Nanobody design against a PIN domain-containing protein from Chloroflexota

Target sequence: MACSRFGTKSLRDVNCLAIQPIFSAKLARLGLGNLANQVVVDTSLVVKWLIEESDSDKANQLARLWVRNNVEPVAPYLLPIEVANVLYQRVRRSQLSSEFAGLRMDDFFDYGLQFIQPVGLHRRAIELATQSQQGAAYDAHCLALAELLGCEYWTADERFYNAVSPAYPQVRLLSTFTG

Starting nanobody, numbered sequentially along the chain: QVQLVESGGGLVQAGGSLRLSCAVSGRTVSNISVGWFRQAPGKEREFVATIFWDNGRTLYADSVKGRFTISRDTAKNMVFLQMNSLKIEDTALYYCAVGRRAFWFLLGEEIAYSYWGQGTQVTVSS

In silico complex, binder last:
Amino acid sequence: MACSRFGTKSLRDVNCLAIQPIFSAKLARLGLGNLANQVVVDTSLVVKWLIEESDSDKANQLARLWVRNNVEPVAPYLLPIEVANVLYQRVRRSQLSSEFAGLRMDDFFDYGLQFIQPVGLHRRAIELATQSQQGAAYDAHCLALAELLGCEYWTADERFYNAVSPAYPQVRLLSTFTG
Amino acid sequence: QVQLVESGGGLVQAGGSLRLSCAVSGRTVSNISVGWFRQAPGKEREFVATIFWDNGRTLYADSVKGRFTISRDTAKNMVFLQMNSLKIEDTALYYCAVGRRAFWFLLGEEIAYSYWGQGTQVTVSS
Repeated sequence: MACSRFGTKSLRDVNCLAIQPIFSAKLARLGLGNLANQVVVDTSLVVKWLIEESDSDKANQLARLWVRNNVEPVAPYLLPIEVANVLYQRVRRSQLSSEFAGLRMDDFFDYGLQFIQPVGLHRRAIELATQSQQGAAYDAHCLALAELLGCEYWTADERFYNAVSPAYPQVRLLSTFTG
Repeated sequence: QVQLVESGGGLVQAGGSLRLSCAVSGRTVSNISVGWFRQAPGKEREFVATIFWDNGRTLYADSVKGRFTISRDTAKNMVFLQMNSLKIEDTALYYCAVGRRAFWFLLGEEIAYSYWGQGTQVTVSS
């Protein structure tokens, strides 16, 4: 149930603690004073684990922190398609062989990332993209997923982060991770 | 709670073979990895091999590639480590371990595994 900022008599507004679906999941996890047991990842971050880049060490340290604290990385169903496309663009630019890209795609599936589509994900992603004036709704799906799950969304996409983080503090940027 | 019981350890001559078994019982989730680690006297515990429960894909330490084979029987909830061409340096206490699947670069690290057996001793004699 969404909160209302309009002062209406809607019972939806009264029952909302900012993010009703995320509120229920988040409260179930707050009994330990801990963060949520899940984290949303996107293509920009996953690529740091698949291909050695200057910030891959930070991405690896972040993944180690999640494993140590039993935090499960999750993503929308579109992620595998986006990863395959990023790898293929590197092949097109002669930065990877097709064979190596295929092996990295196999490694990606062996990560065991959980792909999740809660009820209302796509509708909320459209709303968030609209509110943030985004040119497409792809990145907003990760933000919507994090909102619905009551967890953080970590990205290496500085442009998207800068656009949404003032309004959505659950979005975190890889470059700000200090270990 | 997950419980792990290793068996099949023993004394074997160099060049010989041995098969370790790990019985996995209790409440496991899907998307697990079941691995083998070993600890030689005076050394840190090291990764040997792991297998993904759902699809059977494997990862091996370089020191055992081509000599050891990890496999699983999902109907019996068993994981096996077939060890061939054994060397004296393979002498160790071998542990079975279970964890939620993690990124591939972490599967060789102990932090990826939440439940551990008590170990089974493998001794390779000259």

All structures and effects on binding described here were computed, and none was measured.

Trial 1. The mutation F105Y added a hydroxyl to a CDR3 ring that rested against the target's W49, N60 and A63. It was predicted to be damaging. The tyrosine hydrogen-bonded to W49 and N60 but left A63, and as the pose shifted, the binder's L106 and I111 lost the target's V67. The new polar contacts apparently did not repay the lost hydrophobic packing, and the starting design remained the reference.

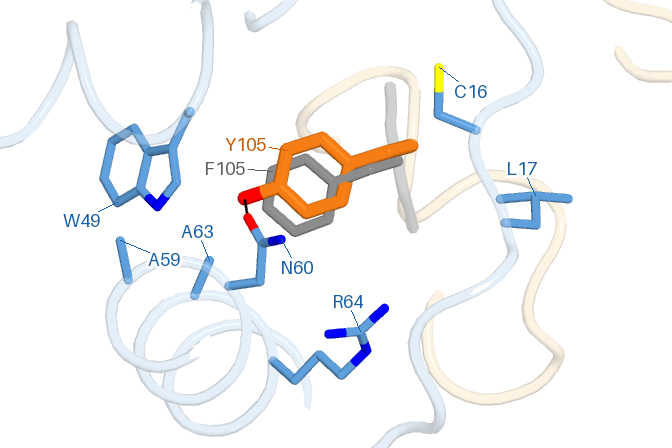
F105Y near the target's W49, N60 and A63, with the old binder laid onto the new pose, the old side chain gray, the new one orange and target residues blue. Here and below, any dashes link polar atoms that lie close in one sampled model; the discussion ignores those that don't recur across predictions.

Trial 2. F52L in CDR2 was paired with R101Q in CDR3, where the old residues lay against the target's D110 and G112, respectively. The pair was predicted to be advantageous and became the reference. Both contacts survived, Q101 added a hydrogen bond to the backbone of D110, and the binder's F103 reached the target's W66. Those additions may explain the gain, though neither mutation was tried alone.

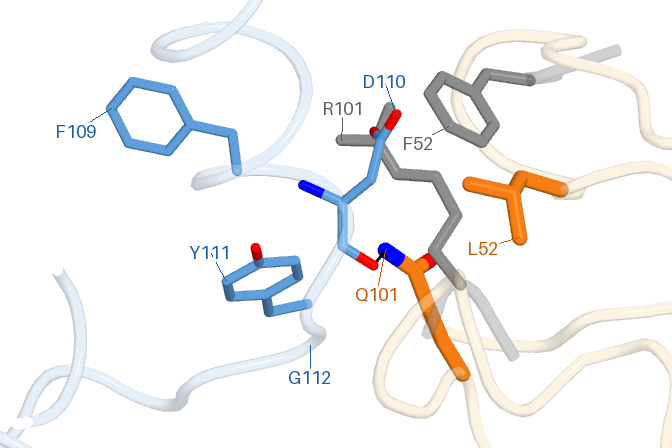
R101Q and F52L beside the target's D110, Y111 and G112.

Trial 3. A102L enlarged a CDR3 alanine that only grazed the target's V67, D110 and Y111. This mutation was predicted to be advantageous and was carried forward. Leucine packed against V67, P73 and G112, and in the shifted pose the binder's F103 formed a backbone-to-backbone hydrogen bond with Y111 while W104 met D110. The longer nonpolar side chain probably filled space that alanine had left empty, helping to seat the loop.

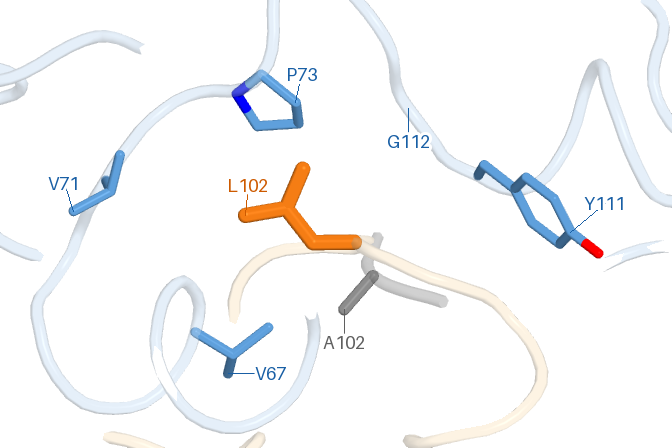
A102L among the target's V67, P73 and G112.

Trial 4. D54N removed a negative charge from a CDR2 position with no lasting target contact. The change was predicted to be tolerated, leaving the design about level with the reference, and it was not kept. Although the pose moved, asparagine found no partner either, which suggested that this charge mattered little.

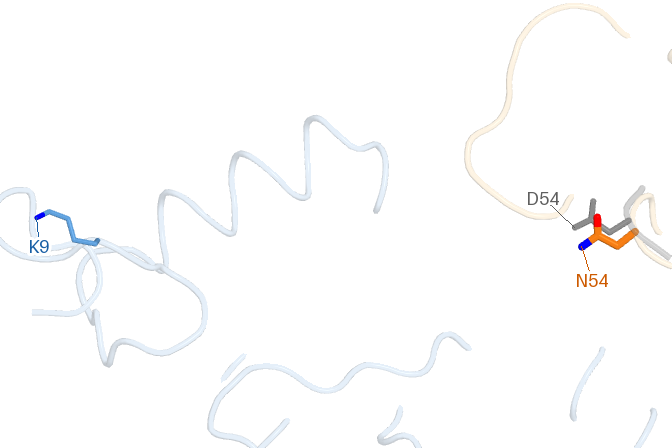
D54N, with the target's K9 drawn.

Trial 5. N31E altered a CDR1 residue that had no steady contact, and I111Q replaced a CDR3 residue lying against the target's R64. Together they were predicted to be damaging, so the reference stood. E31 hydrogen-bonded to the target's Q114, and Q111 moved over to R68. The pose shifted, separating the binder's L102, F103 and F105 from G112, V67 and N60, respectively. Looser packing along CDR3 was a plausible cause, but the blame could not be divided between the mutations.

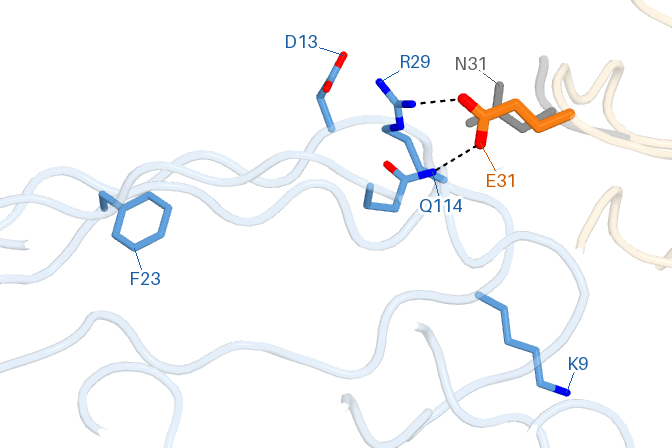
N31E with the target's Q114, K9 and R29.

Trial 6. T28D and I32D in CDR1, D54N in CDR2 and I111L in CDR3 were made together. T28 had only brushed the target's R29, I32 and D54 had no steady contacts, and I111 lay on R64. The combination was predicted to be advantageous and became the new reference. L111 covered both R64 and V67, and with a shift in pose the binder's R100 gained a hydrogen bond to the backbone of G112. The other mutated residues made no lasting contact. Better packing by leucine was thus a reasonable explanation, although no trial isolated it.

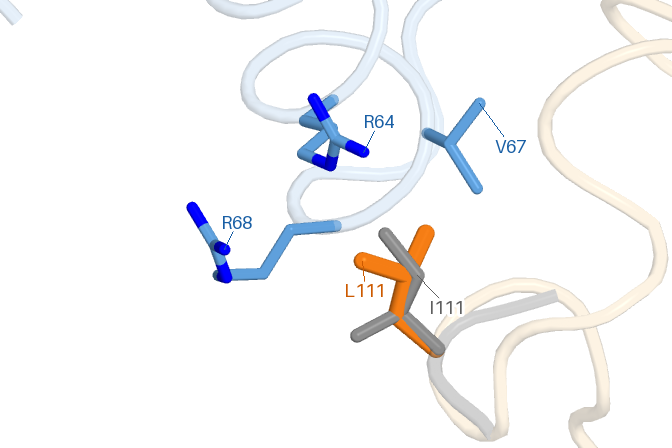
I111L beside the target's R64, V67 and R68.

Trial 7. F103L shrank a CDR3 residue that touched the target's W49, A63, W66, V67, P73 and Y111. The mutation was predicted to be severely damaging and was discarded. Leucine kept the backbone hydrogen bond to Y111 but no longer reached W66, V67 or P73, and the binder's R100 lost its bond to G112. This broad hydrophobic site seemed to need the width of an aromatic ring, since nonpolar character alone did not suffice.

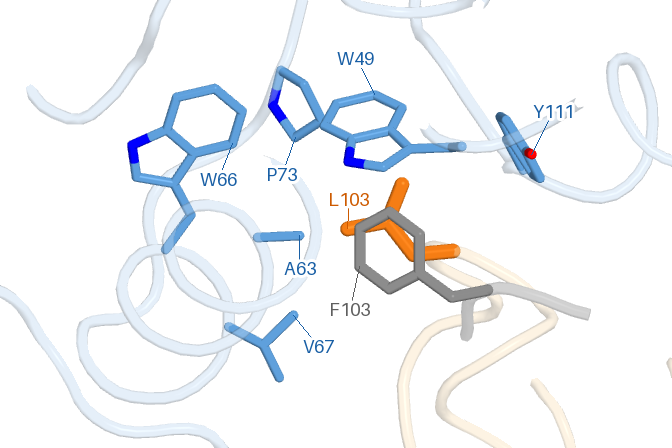
F103L amid the target's W49, A63, W66, V67, P73 and Y111.

Trial 8. R27A in CDR1 accompanied R100P, A112F and Y115H in CDR3. R100 had formed a salt bridge with the target's E72 and a hydrogen bond to the backbone of G112, while the binder's A112 skimmed V67, and R27 and Y115 had no steady contacts. A heavily damaging effect was predicted, and the set was dropped. F112 packed on V67, but proline made neither of arginine's bonds. In the shifted pose, the binder's L102 left P73, and F103 lost W66 and its backbone bond to Y111. The disruption appeared to have spread through the loop.

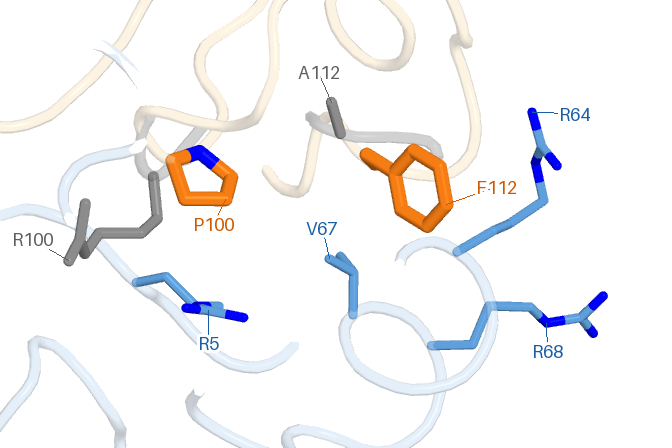
R100P and A112F, with the old binder laid onto the new pose and the target's R64, V67 and R68 drawn.

Trial 9. R100P was next made alone, replacing the arginine that held the target's E72 and G112. It was predicted to be damaging, though less so than the previous combination, and was not adopted. Proline had no steady contact, and the binder's F103 lost its packing on Y111. Proline offers neither a charge nor a hydrogen-bond donor, and it restricts the backbone, any of which could have mattered. The other mutations in trial 8 evidently added to the harm.

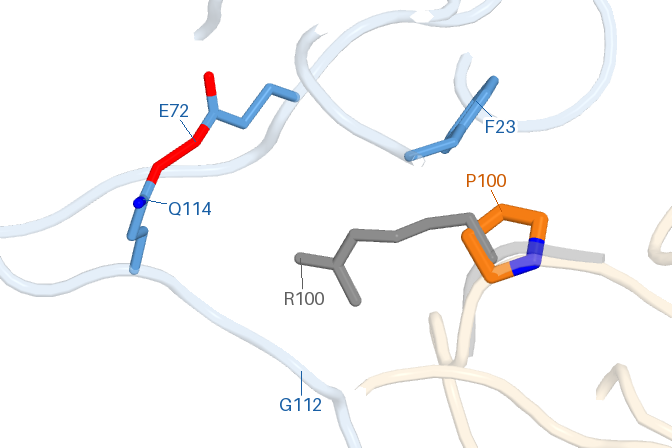
R100P with the target's E72, G112 and Q114.

Trial 10. N55L replaced a CDR2 residue hydrogen-bonded to the target's D110, while L111D put a charge where leucine had covered R64 and V67. The prediction for the pair was damaging, leaving the reference in place. L55 merely leaned on D110, and D111 left leucine's site for a salt bridge with R68. The binder's W104 gained contacts with D107, but R100 and Q101 lost their hydrogen bonds to the target's backbone. Either mutation could have contributed, since each gave up an interaction suited to its surroundings.

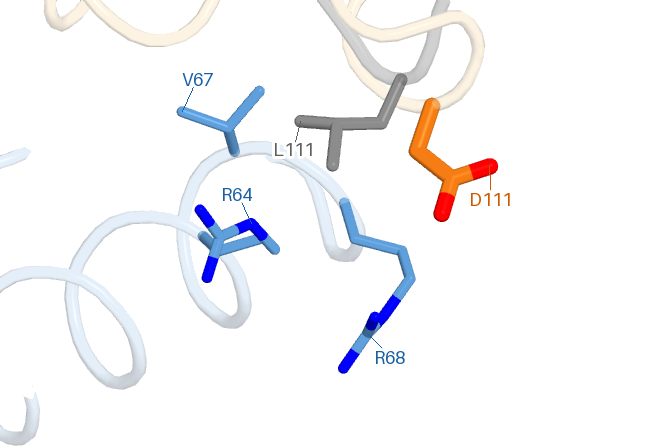
L111D near the target's R64, V67 and R68.

Trial 11. L102I changed only the branching of the CDR3 side chain that lay on the target's V67 and P73. It was predicted to be damaging and was set aside. Isoleucine retained P73 but lost V67. Because it branches closer to the backbone, it probably could not span the site as leucine did, despite being the same size.

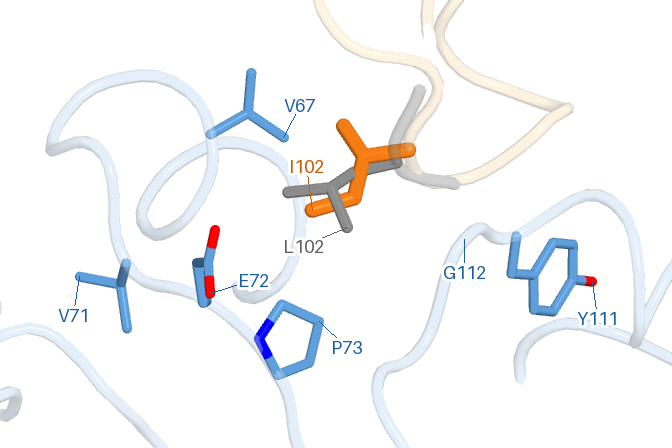
L102I with the target's V67 and P73.

Trial 12. L111E introduced an acid in place of the binder's leucine on the target's R64 and V67. This single mutation was predicted to be damaging, and leucine stayed. Like aspartate earlier, glutamate paired with R68 and abandoned both original partners. An exposed salt bridge competes with water, and here it seemed worth less than nonpolar packing on valine and the aliphatic stem of arginine.

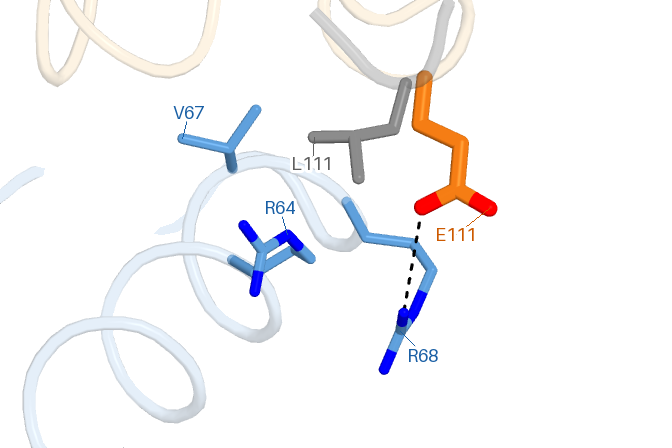
L111E alongside the target's R64, V67 and R68.

Trial 13. V29L lengthened a CDR1 side chain with no steady hold on the target. It was predicted to be tolerated, with no clear gain, so the reference was unchanged. Leucine also stayed clear of the target, consistent with this position lying outside the interface.

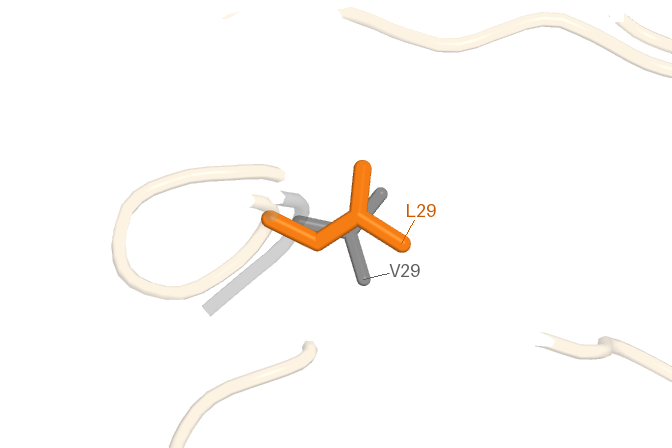
V29L, with no target residue close enough to be drawn.

Trial 14. L102Y and Y115G changed two CDR3 residues, the first packed on the target's V67 and P73 and the second without a lasting contact. The two were predicted to be damaging together and were not retained. Y102 kept leucine's partners and hydrogen-bonded to E72, while the binder's R100 lost its bond to G112. Tyrosine may have disturbed that arginine, or glycine at 115 may have loosened the base of the loop. This trial could not separate the two possibilities.

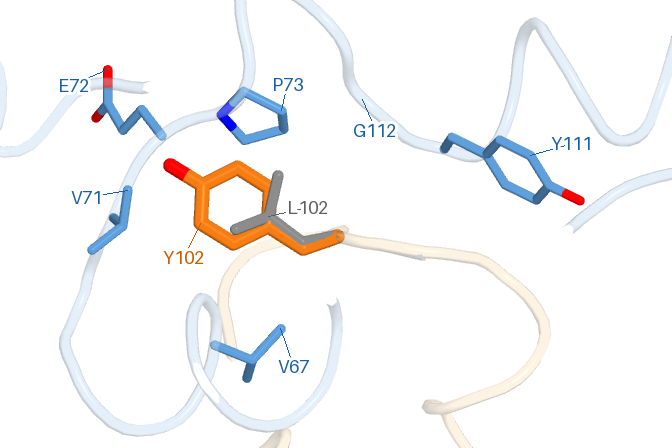
L102Y next to the target's V67, E72 and P73.

Trial 15. R100Q neutralized the CDR3 arginine bonded to the target's E72 and G112, and F105W enlarged the ring lying on W49, N60, A63 and Y111. This pairing was predicted to be damaging, and the reference was kept. Tryptophan touched the same residues as phenylalanine, whereas glutamine only grazed E72. Loss of arginine's bonds was the likelier cause, in line with trial 9, though a cost from the larger ring could not be excluded.

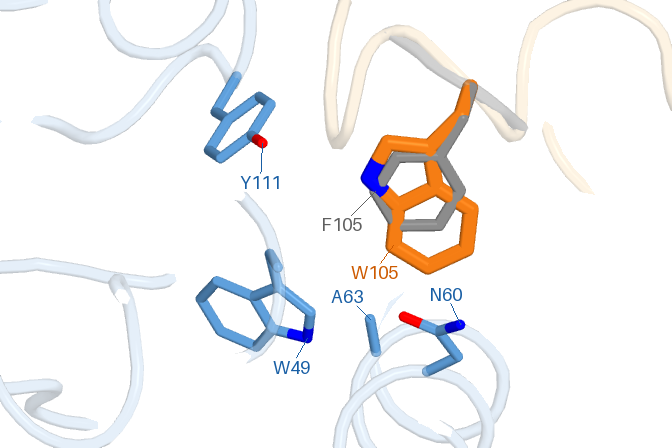
F105W against the target's W49, N60, A63 and Y111, with the old binder laid onto the new pose.

Trial 16. L106F placed a ring where a CDR3 leucine sat against the target's A63, R64 and V67. The mutation was predicted to be damaging and was not carried forward. Phenylalanine kept those partners, but the neighboring F105 lost the target's N60. The extra bulk may have nudged that neighbor aside without gaining anything itself.

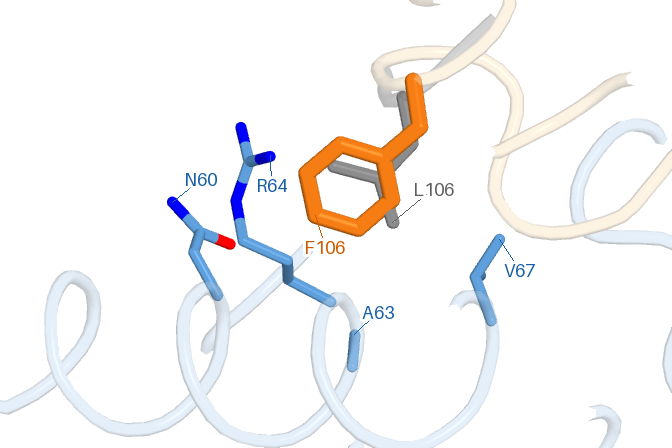
L106F by the target's N60, A63, R64 and V67.

The best design overall was the reference from trial 6, carrying T28D, I32D, F52L, D54N, R101Q, A102L and I111L. It was predicted to bind far better than the starting nanobody, with a confidently modelled interface.

Final nanobody: QVQLVESGGGLVQAGGSLRLSCAVSGRDVSNDSVGWFRQAPGKEREFVATILWNNGRTLYADSVKGRFTISRDTAKNMVFLQMNSLKIEDTALYYCAVGRQLFWFLLGEELAYSYWGQGTQVTVSS

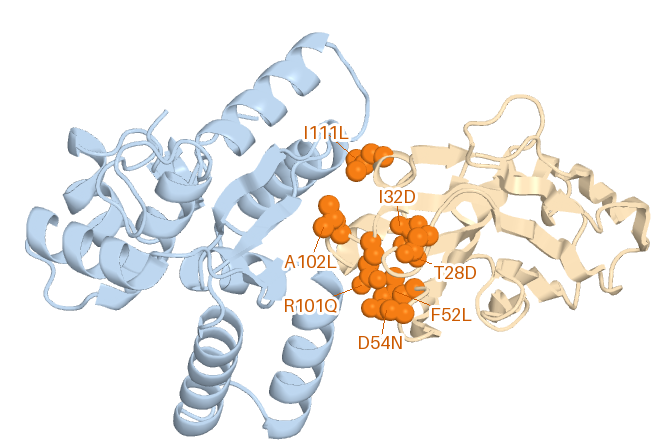
The whole final complex, with the target pale blue, the binder pale orange and the side chains that differ from the start shown as orange spheres.

Against this target, the predictions favored a closely fitted hydrophobic CDR3. The binder's F103 was central, its ring spanning the target's W49, A63, W66, V67, P73 and Y111, with W104 and F105 packed alongside. Leucine was the preferred residue at binder positions 102, 106 and 111, all of which touched the target's V67. Polar contacts bordered this core. The binder's R100 engaged E72 and the backbone of G112, while N55 and Q101 hydrogen-bonded to D110. Salt bridges from the binder's R57 to D107 and D110, and from E109 to R64, were also present but were never tested by mutation.

The predictions argued against shrinking the binder's F103, replacing R100, adding a hydroxyl at 105, changing the branching at 102, enlarging 106 to a ring or placing an acid at 111. The conservative changes at noncontacting positions 29 and 54 made little difference. Above all, the predictions favored preserving the packing around the target's A63 and V67 over trading it for a new hydrogen bond or salt bridge.